Side-chain swaps in a nanobody against a LysR substrate-binding domain

The starting design is a nanobody (VHH) modelled against a bacterial LysR substrate-binding domain-containing protein, which it meets mainly through its CDR3 loop.

Target sequence: MNHCIIQQRLRSMYPDLTVDLLLTDTTVDLFTERIDLAIRLGLLADSALIAQQLMQTRYFVCASPQYLKQKGHPKIPSDIENHNCLLFPLAGFRSKWRFRSSDREETEVSVQGHTIISNAIALQHCAIAGMGLALLPNWLIEDDLRDGRLVDVFSSYAVTATEFGTAAWLVYPSRAYVPLKVRVFIDFLKQVISG

Starting design: QVQLVESGGGLVQAGGSLRLSCAASGFTFPVWRMEWYRQAPGKEREGVASVFYLGHGTRYADSVKGRFTISRDNAKNTVYLQMNSLKPEDTAVYYCNVKTVIGMVGKLSYWGQGTQVTVSA

Backbone model:
């Protein structure tokens, strides 16, 4: 989990500020877990908390052309069983990838691999280096897809590790209830993400 | 703490050259992308050039392609913009931008303070 890295960078810019941040794809009780705010993936069904859309994220199963030439191009999602997957250690991303065809048929494929990488940039570069298949977000690899360093392996499918139609959500208690330190951090995140 | 310090700006005659530097510190690593942007008076900020930190490729705005070269020195954690065959239209404040990622969910963007480039006829 990249929790420590985010906090270190925040302190570099705002040295007197400390915020507890949680990255999760599950529902979380911010008060019970003593979390000031969370970044949550998926559809946001419960609006008891304030939720702001951080960014829309699409995911792609990607591999380098070199990897595909050596190991073959999977034709259907179940073919993933014959491939090494590079896994991110967040619950949905590590174990099961979900596919939706143009006919709206949904399948879920269990994924396995000996390589677990907790840094998305490192995961991206391992995929470019031809180490396996990786499930990666669009904003990270858009240039790699355009420039041909990565191939969208299942271009006829929508793919996700969580729920289809996902966004990253910033979730926190009511704005009027939010302490100043949390408001400053929220404004900081919105500023650095939008740029 | 993250700091981005641009340098190398100044006044130059048309046809001349300048080399901009952006020294980045406070990142552990890896930084995802390093980019140069510019903003002329009364205009919106525009992208000029980008380089991926772990180094597969560069991108340039059409208006500078062939004249500008982006490069980086990972040992010094510094990105450069070599600007050749400068034109008055290149006059702007030039900004360094560094992008990092938040897990699999998002990205962060950091801006320098800018350095002025002025190209006289």
């Amino acid at each position: 989990m990249n929790h420590c890295i985010i906090q270190q960078r925040l302190r570099s810019m705002y040295p007197d500020l400390t915020v507890d941040l949680l990255l999760t794809d599950t529902t979380v009780d911010l008060f019970t877990e003593r979390i000031d705010l969370a970044i949550r993936l998926g559809l946001l069904a419960d609006s008891a908390l304030i939720a702001q859309q951080l960014m829309q994220t699409r995911y792609f199963v990607c591999a380098s052309p070199q990897y595909l030439k050596q190991k073959g191009h999977p034709k259907i999602p179940s073919d993933i069983e014959n491939h090494n997957c590079l896994l991110f250690p967040l619950a949905g991303f590590r174990s099961k990838w979900r596919f939706r065809s143009s006919d709206r048929e949904e399948t879920e494929v269990s994924v396995q691999g000996h390589t677990i990488i907790s840094n998305a940039i490192a995961l991206q570069h391992c995929a470019i280096a031809g180490m396996g298949l990786a499930l990666l977000p669009n904003w990270l690899i858009e240039d790699d897809l355009r420039d041909g360093r990565l191939v969208d392996v299942f271009s006829s499918y929508a793919v996700t590790a969580t729920e289809f139609g996902t966004a990253a959500w910033l979730v926190y208690p009511s704005r009027a209830y939010v302490p100043l330190k949390v408001r400053v951090f929220i404004d900081f995140l919105k500023q650095v993400i939008s740029g | 703490q993250v700091q981005l310090v641009e340098s190398g700006g100044g006044l130059v005659q048309a046809g001349g050259s300048l080399r901009l530097s952006c020294a980045a510190s406070g990142f552990t690593f890896p930084v995802w992308r390093m980019e140069w942007y510019r903003q002329a008076p009364g205009k919106e900020r525009e992208g000029v050039a980008s380089v991926f930190y772990l180094g597969h490729g560069t991108r340039y705005a059409d208006s500078v392609k062939g004249r500008f070269t982006i490069s980086r020195d990972n040992a010094k954690n510094t990105v450069y913009l070599q600007m050749n065959s400068l034109k008055p239209e290149d006059t702007a404040v030039y900004y360094c931008n560094v992008k990092t990622v938040i897990g699999m969910v998002g990205k962060l963007s950091y801006w320098g303070q800018g350095t002025q480039v002025t190209v006289s006829a």

All structures and binding outcomes here come from computation, not measurement. Numbering runs sequentially along each chain and follows no antibody scheme.

In CDR3, Val101 rests on target Ile121 and Trp139, Met104 lies among nonpolar target residues including Phe88 and Phe93, and Val105 meets target Leu23, Ile39 and Leu41. Binder Leu108 and Ser109 run along the target's C-terminal end. Outside this loop, binder Trp32 also reaches target Ile121 and Trp139, while binder Arg33 and Arg59 form salt bridges with target Asp143. This design is the current lead until another improves on it.

T28A removes a hydroxyl and a methyl from a CDR1 threonine that grazes target Gln8 and Arg9. The variant's predicted affinity is roughly maintained, and the swap is not kept. Ala28 rests against target Ile5, and the threonine seems to have contributed little.

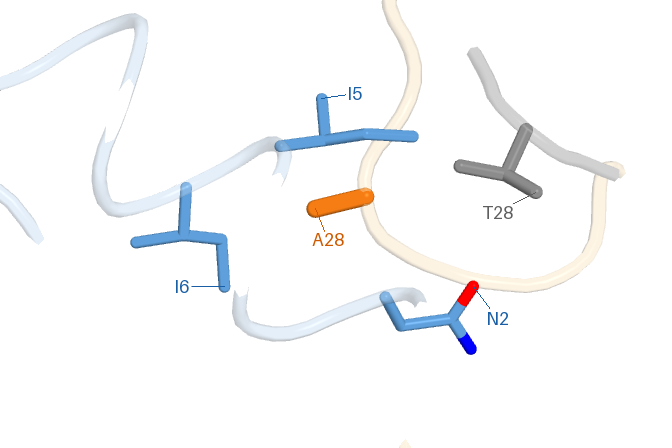
T28A near target Asn2, Ile5 and Ile6, with the old binder overlaid on the new pose (old side chain gray, new one orange, target residues blue). Throughout, dashed lines are the polar contacts of just the one model drawn; some don't hold up in repeat predictions, and the text doesn't count them.

F27R puts a positive charge in place of a CDR1 ring in marginal contact with target Arg9. The computed result is near parity with the current lead, which stays. The variant has no reliable pose, so its contacts cannot explain the result.

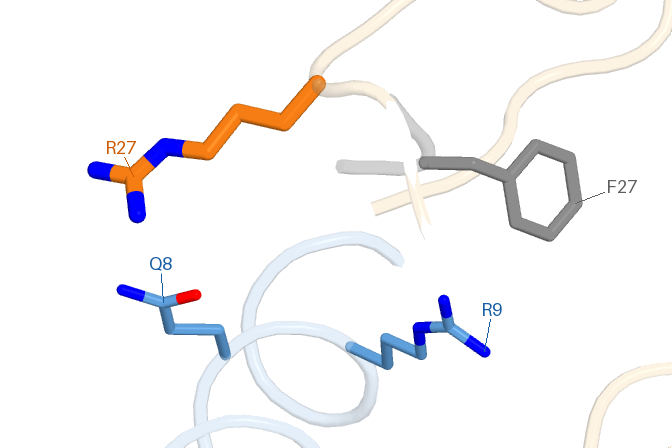
F27R overlaid on the earlier design's pose, beside target Gln8 and Arg9.

G106E adds an acidic side chain to a CDR3 glycine that skims target Met55 and Trp139. What it produces is weaker predicted binding, so glycine stays. The model cannot place this variant with confidence, but a charged group plausibly fits poorly in close, nonpolar surroundings.

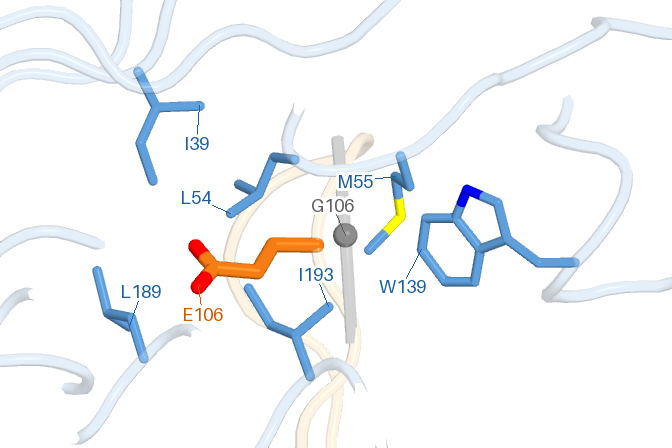
G106E overlaid on the earlier design's pose, among target Ile39, Met55, Trp139 and Ile193.

G103D gives an acidic side chain to another CDR3 glycine, this one lightly touching target Phe88, Ala120 and Trp139. When it is introduced, the modelled complex is far tighter, and this design becomes the current lead. Asp103 sits against target Phe88, Asn119 and Ala120 and hydrogen-bonds to the Ala120 backbone. A short carboxylate is a good partner for a backbone amide, and probably anchors the loop. Elsewhere, binder Phe29 gains nonpolar contacts and Lys107 gains a backbone hydrogen bond with target Ser194, although binder Met104 loses some packing.

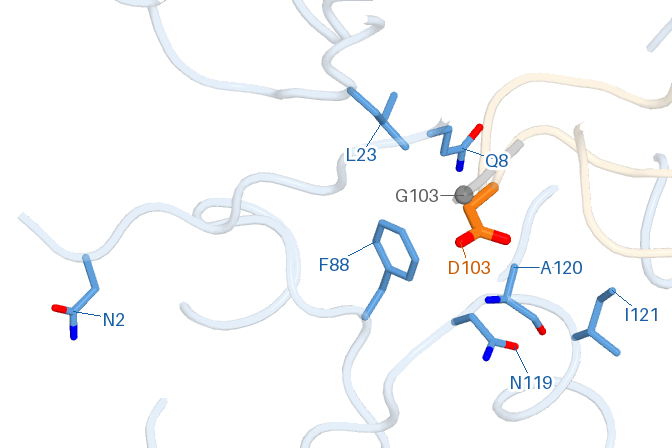
G103D with target Phe88, Asn119, Ala120 and Ile121.

K107M removes the charge from that CDR3 lysine, which lies against target Trp139 as well as pairing with Ser194. Given this swap, the model expects greatly diminished binding, and lysine is retained. No dependable pose emerges. Since methionine offers a similar nonpolar stem, the charged tip is probably what is missed.

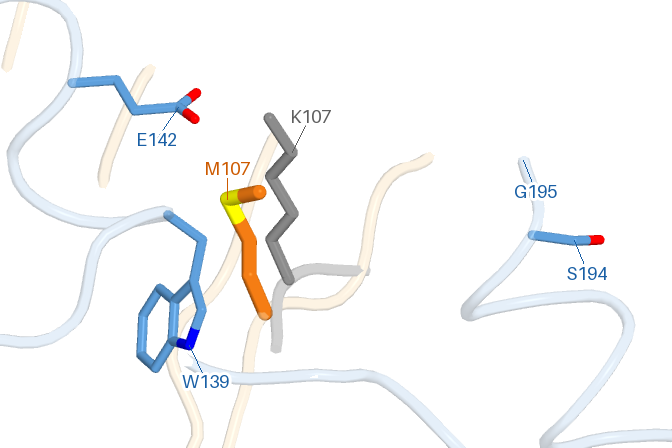
K107M beside target Trp139, Glu142 and Ser194.

S109N and Y110V together alter the end of CDR3, where the serine now only brushes target Val192 and the tyrosine leans on target Phe188. Here is what the pair does: it sharply lowers predicted affinity, and neither swap is kept. The pose is uncertain. Losing the aromatic ring may matter, but either change could be responsible.

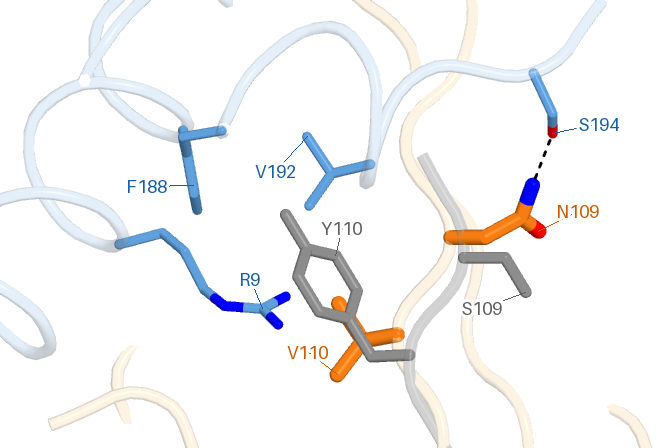
S109N and Y110V near target Phe188, Val192 and Ser194.

V101I adds one carbon to the CDR3 valine seated on target Ile121 and Trp139. The variant's predicted affinity decreases greatly, so valine stays. There is no trustworthy pose to inspect, though such a cost for so small an addition suggests a snug site.

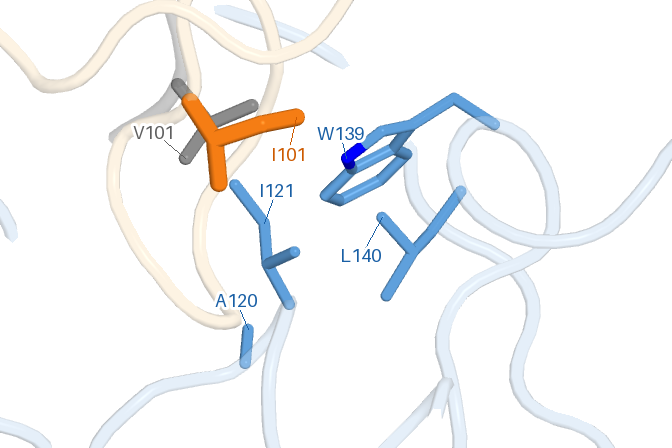
V101I among target Ala120, Ile121, Trp139 and Leu140.

The next design combines F29P in CDR1 with L108I in CDR3. Binder Phe29 contacts target Gln8, Leu10, Leu21 and Phe185, and binder Leu108 contacts target Val192 and Ile193. The computed result is a gain over the current lead, and both swaps are carried forward. Pro29 makes no lasting target contact, while Ile108 keeps the leucine's partners. Binder Ile102 picks up target Leu10 and Ile193, and binder Gln1 reaches target Pro15. CDR3 may be settling better, but neither swap can be credited alone.

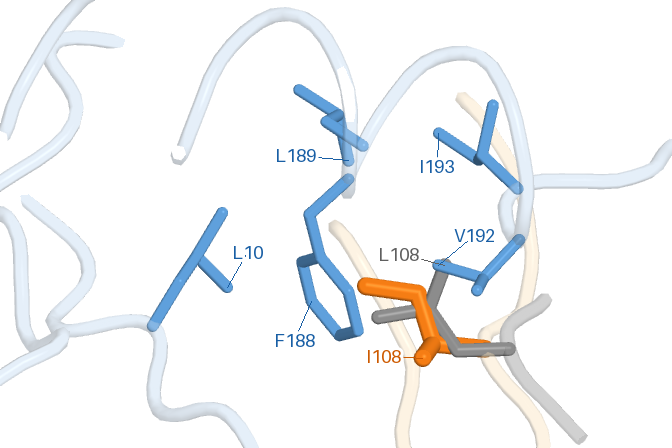
L108I with target Leu10, Phe188, Val192 and Ile193.

G106V places a branched nonpolar side chain on the CDR3 glycine, which now skims target Met55, Trp139, Ile193 and Ser194. It produces much weaker predicted binding and is dropped. Val106 does press on target Met55 and Ile193, but the binder shifts: its Ile102 leaves target Ile39 and Ile193, and its Asp103 leaves target Asn119. The added bulk appears to displace useful neighbours.

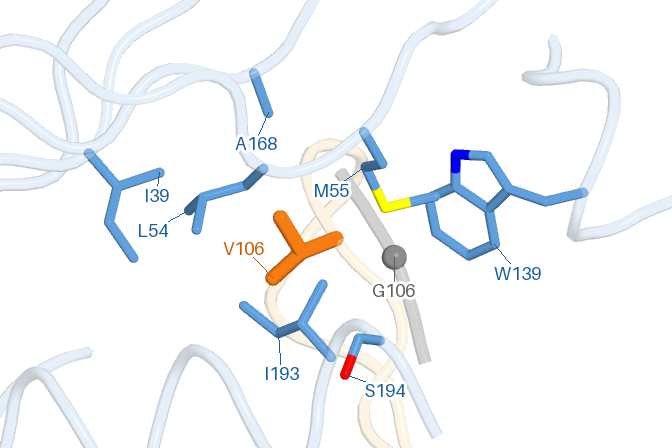
G106V among target Met55, Trp139, Ile193 and Ser194.

V105Y installs a large aromatic residue where the CDR3 valine meets target Ile39 and Leu41 and bonds through its backbone to target Trp139. With tyrosine introduced, the modelled complex is far weaker, and valine remains. Tyr105 reaches target Leu23 and Thr24 as well as Ile39 and Leu41, and hydrogen-bonds to the Thr24 backbone. However, the pose moves, the Trp139 bond disappears, and binder Ile102 loses target Leu10 and Ile39. The new contacts probably come at the expense of the loop's fit.

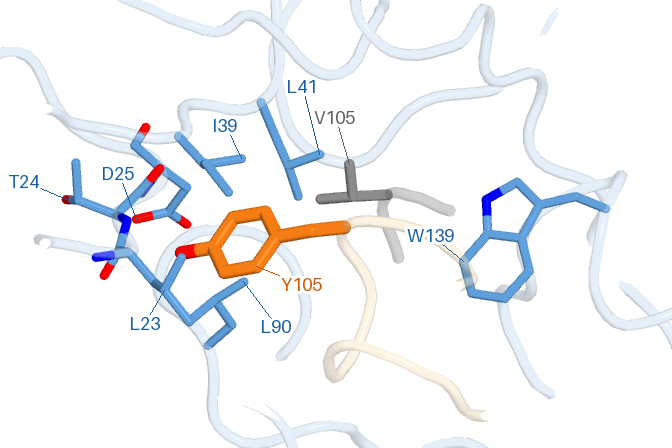
V105Y with target Leu23, Thr24, Ile39 and Leu41.

L54D turns a CDR2 leucine resting on target His125 into an acid. The model expects essentially unaltered binding, and the current lead stands. Asp54 only grazes the histidine, while binder Phe52 takes over from binder Arg59 in packing against target Asp143. The leucine's contact seems to be worth little.

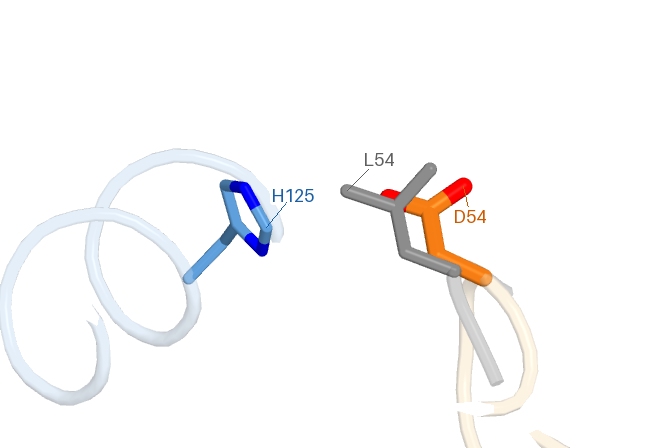
L54D beside target His125.

G106L introduces a leucine at the CDR3 glycine lying lightly against target Met55, Trp139, Ile193 and Ser194. This swap lowers predicted affinity a great deal and is set aside. Leu106 contacts the target's Ile39, Leu54, Met55 and Ile193, but the pose shifts and binder Ile102 loses target Leu10 and Ile39. With charged and nonpolar replacements both faring poorly, lack of room or a need for glycine's backbone freedom is the likely cause.

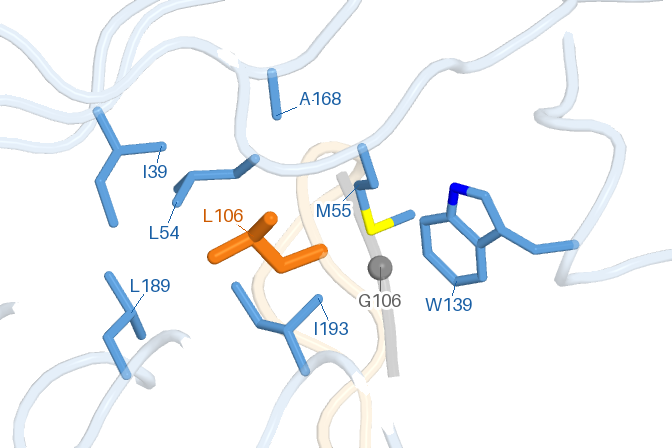
G106L among target Ile39, Leu54, Met55 and Ile193.

V105P substitutes proline for the CDR3 valine that touches target Ile39 and Leu41 and hydrogen-bonds to Trp139. The variant's predicted affinity falls steeply, so the current lead is unchanged. Its placement is unresolved. Proline restricts the backbone and lacks an amide hydrogen, and either feature could upset a loop shape that valine supports.

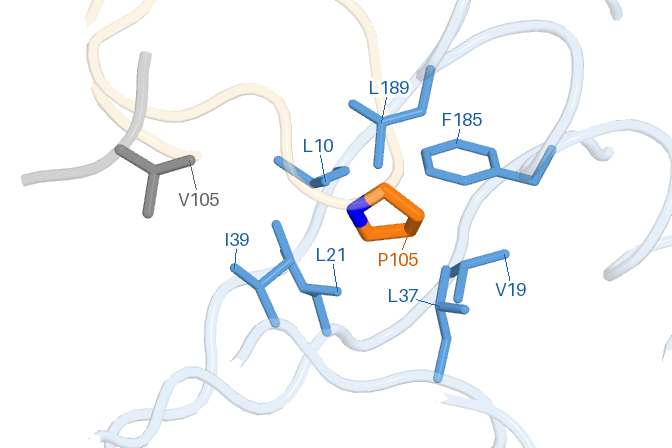
V105P overlaid on the earlier design's pose, near target Leu21, Leu37 and Ile39.

L54F replaces the CDR2 leucine on target His125 with an aromatic residue. The predicted result is a gain in binding, making this design the current lead. Phe54 touches target Ile121 and His125, and binder Phe52 now settles on target Ile121, Gln124 and His125. Broad rings probably cover this helix better than leucine or aspartate can. The gain comes even though binder Arg33 loses its salt bridge with target Asp143.

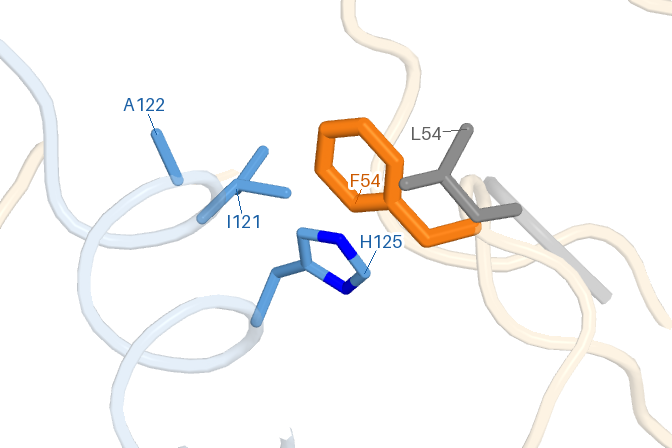
L54F with target Ile121, Ala122 and His125.

K107R exchanges one positive residue for another where CDR3 lies on target Trp139 and pairs with the Ser194 backbone. What it produces is about the same predicted binding, so lysine stays. Arg107 keeps those contacts, adding a salt bridge with target Glu142 and hydrogen bonds to the backbones of target Trp139 and Gly195. These bring no clear benefit, perhaps because water competes for them. Set beside K107M, the result suggests that positive charge matters here.

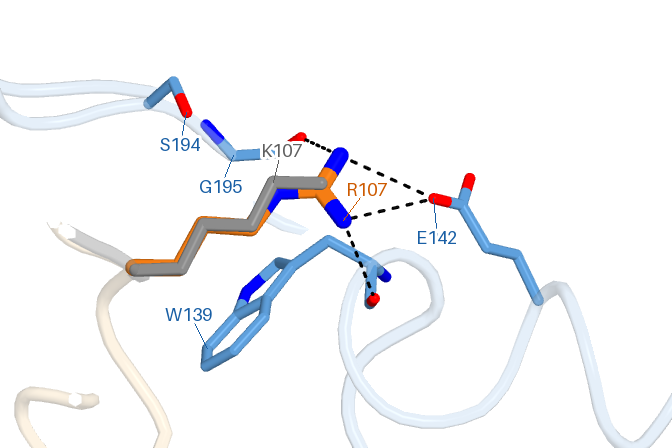
K107R beside target Trp139, Glu142, Ser194 and Gly195.

V105M puts a longer, flexible chain in place of the CDR3 valine, now touching target Ile39 and bonded to Trp139. When it is introduced, the modelled complex is much weaker, and the swap is discarded. Met105 contacts target Leu23, Thr24, Ile39 and Leu41 but lacks the Trp139 bond. Binder Trp32 also loses target Trp139, and binder Asp103 loses target Asn119. As with tyrosine, extra reach seems to disturb the surrounding interface.

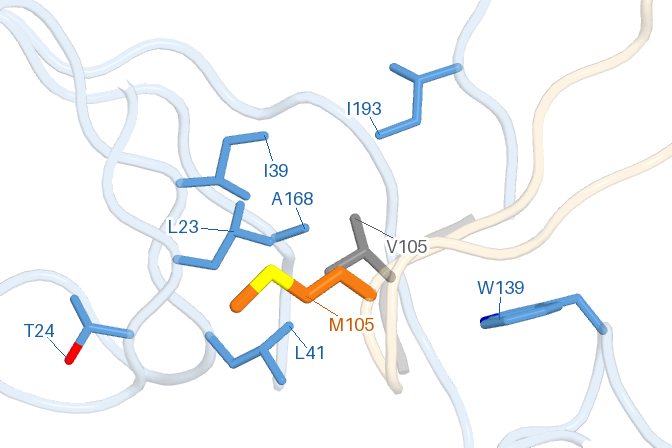
V105M among target Leu23, Thr24, Ile39, Leu41 and Trp139.

F54L and Y110F together restore leucine where CDR2 covers target Ile121 and His125, and remove the hydroxyl from a CDR3 tyrosine now resting on target Met13. Given both, the model expects diminished binding, and neither is kept. Neither new residue holds a steady target contact, and binder Phe52 loses target Ile121 and Gln124, although the salt bridge from binder Arg33 returns. Undoing L54F probably explains at least part of the loss, leaving the effect of Y110F unknown.

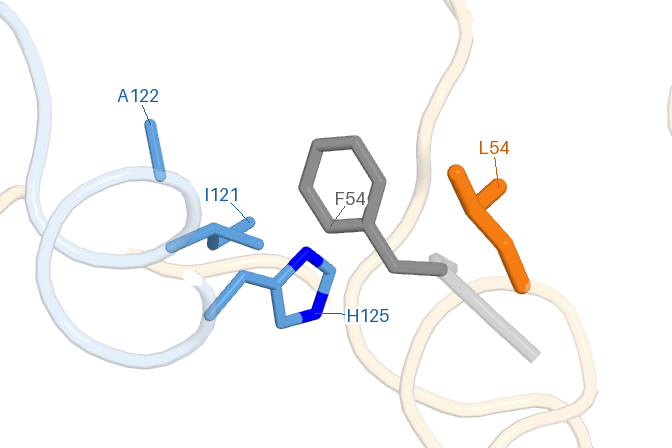
F54L beside target Ile121, Ala122 and His125.

V105W and G106T enlarge adjacent CDR3 residues: the valine that engages target Ile39 and Trp139, and the glycine that skims target Met55, Trp139, Ile193 and Ser194. Here is their effect: predicted affinity drops sharply, and the current lead stays. No reliable pose is found. The swaps cannot be separated, but the result agrees with the earlier costs of bulk at each position.

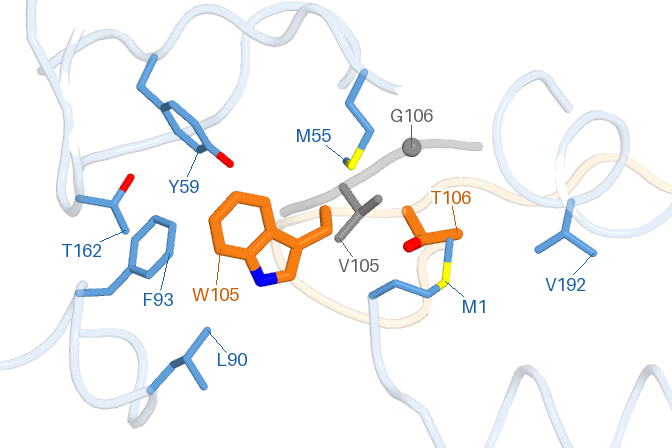
V105W and G106T with target Met55, Tyr59, Leu90 and Phe93.

The best design overall carries F29P, L54F, G103D and L108I. It is predicted to bind far better than the starting design, and its interface is modelled with confidence.

Final design: QVQLVESGGGLVQAGGSLRLSCAASGFTPPVWRMEWYRQAPGKEREGVASVFYFGHGTRYADSVKGRFTISRDNAKNTVYLQMNSLKPEDTAVYYCNVKTVIDMVGKISYWGQGTQVTVSA

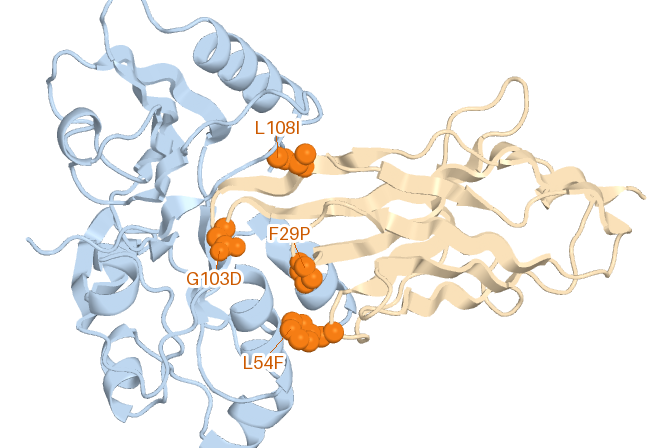
The whole final complex, with the target pale blue, the binder pale orange and the side chains that differ from the start as orange spheres.

Against this target, the predictions favor a closely fitted, mostly nonpolar CDR3. Binder Val101, helped by Trp32, covers target Ile121 and Trp139. Binder Met104 sits against target Phe88 and Phe93, while binder Ile102 and Ile108 between them cover target Ile39, Val192 and Ile193. Trp32, Ile102 and Met104 are never varied, so their importance is inferred from contacts alone. Within the loop, the predictions favor aspartate at 103 to bond with the target backbone, valine at 101 and 105, glycine at 106, and lysine or arginine at 107.

Outside CDR3, they favor phenylalanine at binder position 54, joining Phe52 on the target helix that bears Ile121 and His125. Binder Arg59 supplies a positive partner for target Asp143 and Asp147. Binder positions 27 and 28 appear tolerant, and Pro29 and Ile108 are supported only as a pair.

The predictions argue against enlarging binder positions 101 or 105, putting proline at 105, adding a side chain at 106 or removing the charge at 107. Tyr110 is safest retained, though it is only changed alongside other swaps. A larger side chain that gains contacts of its own is favored only when the rest of the binder stays well seated.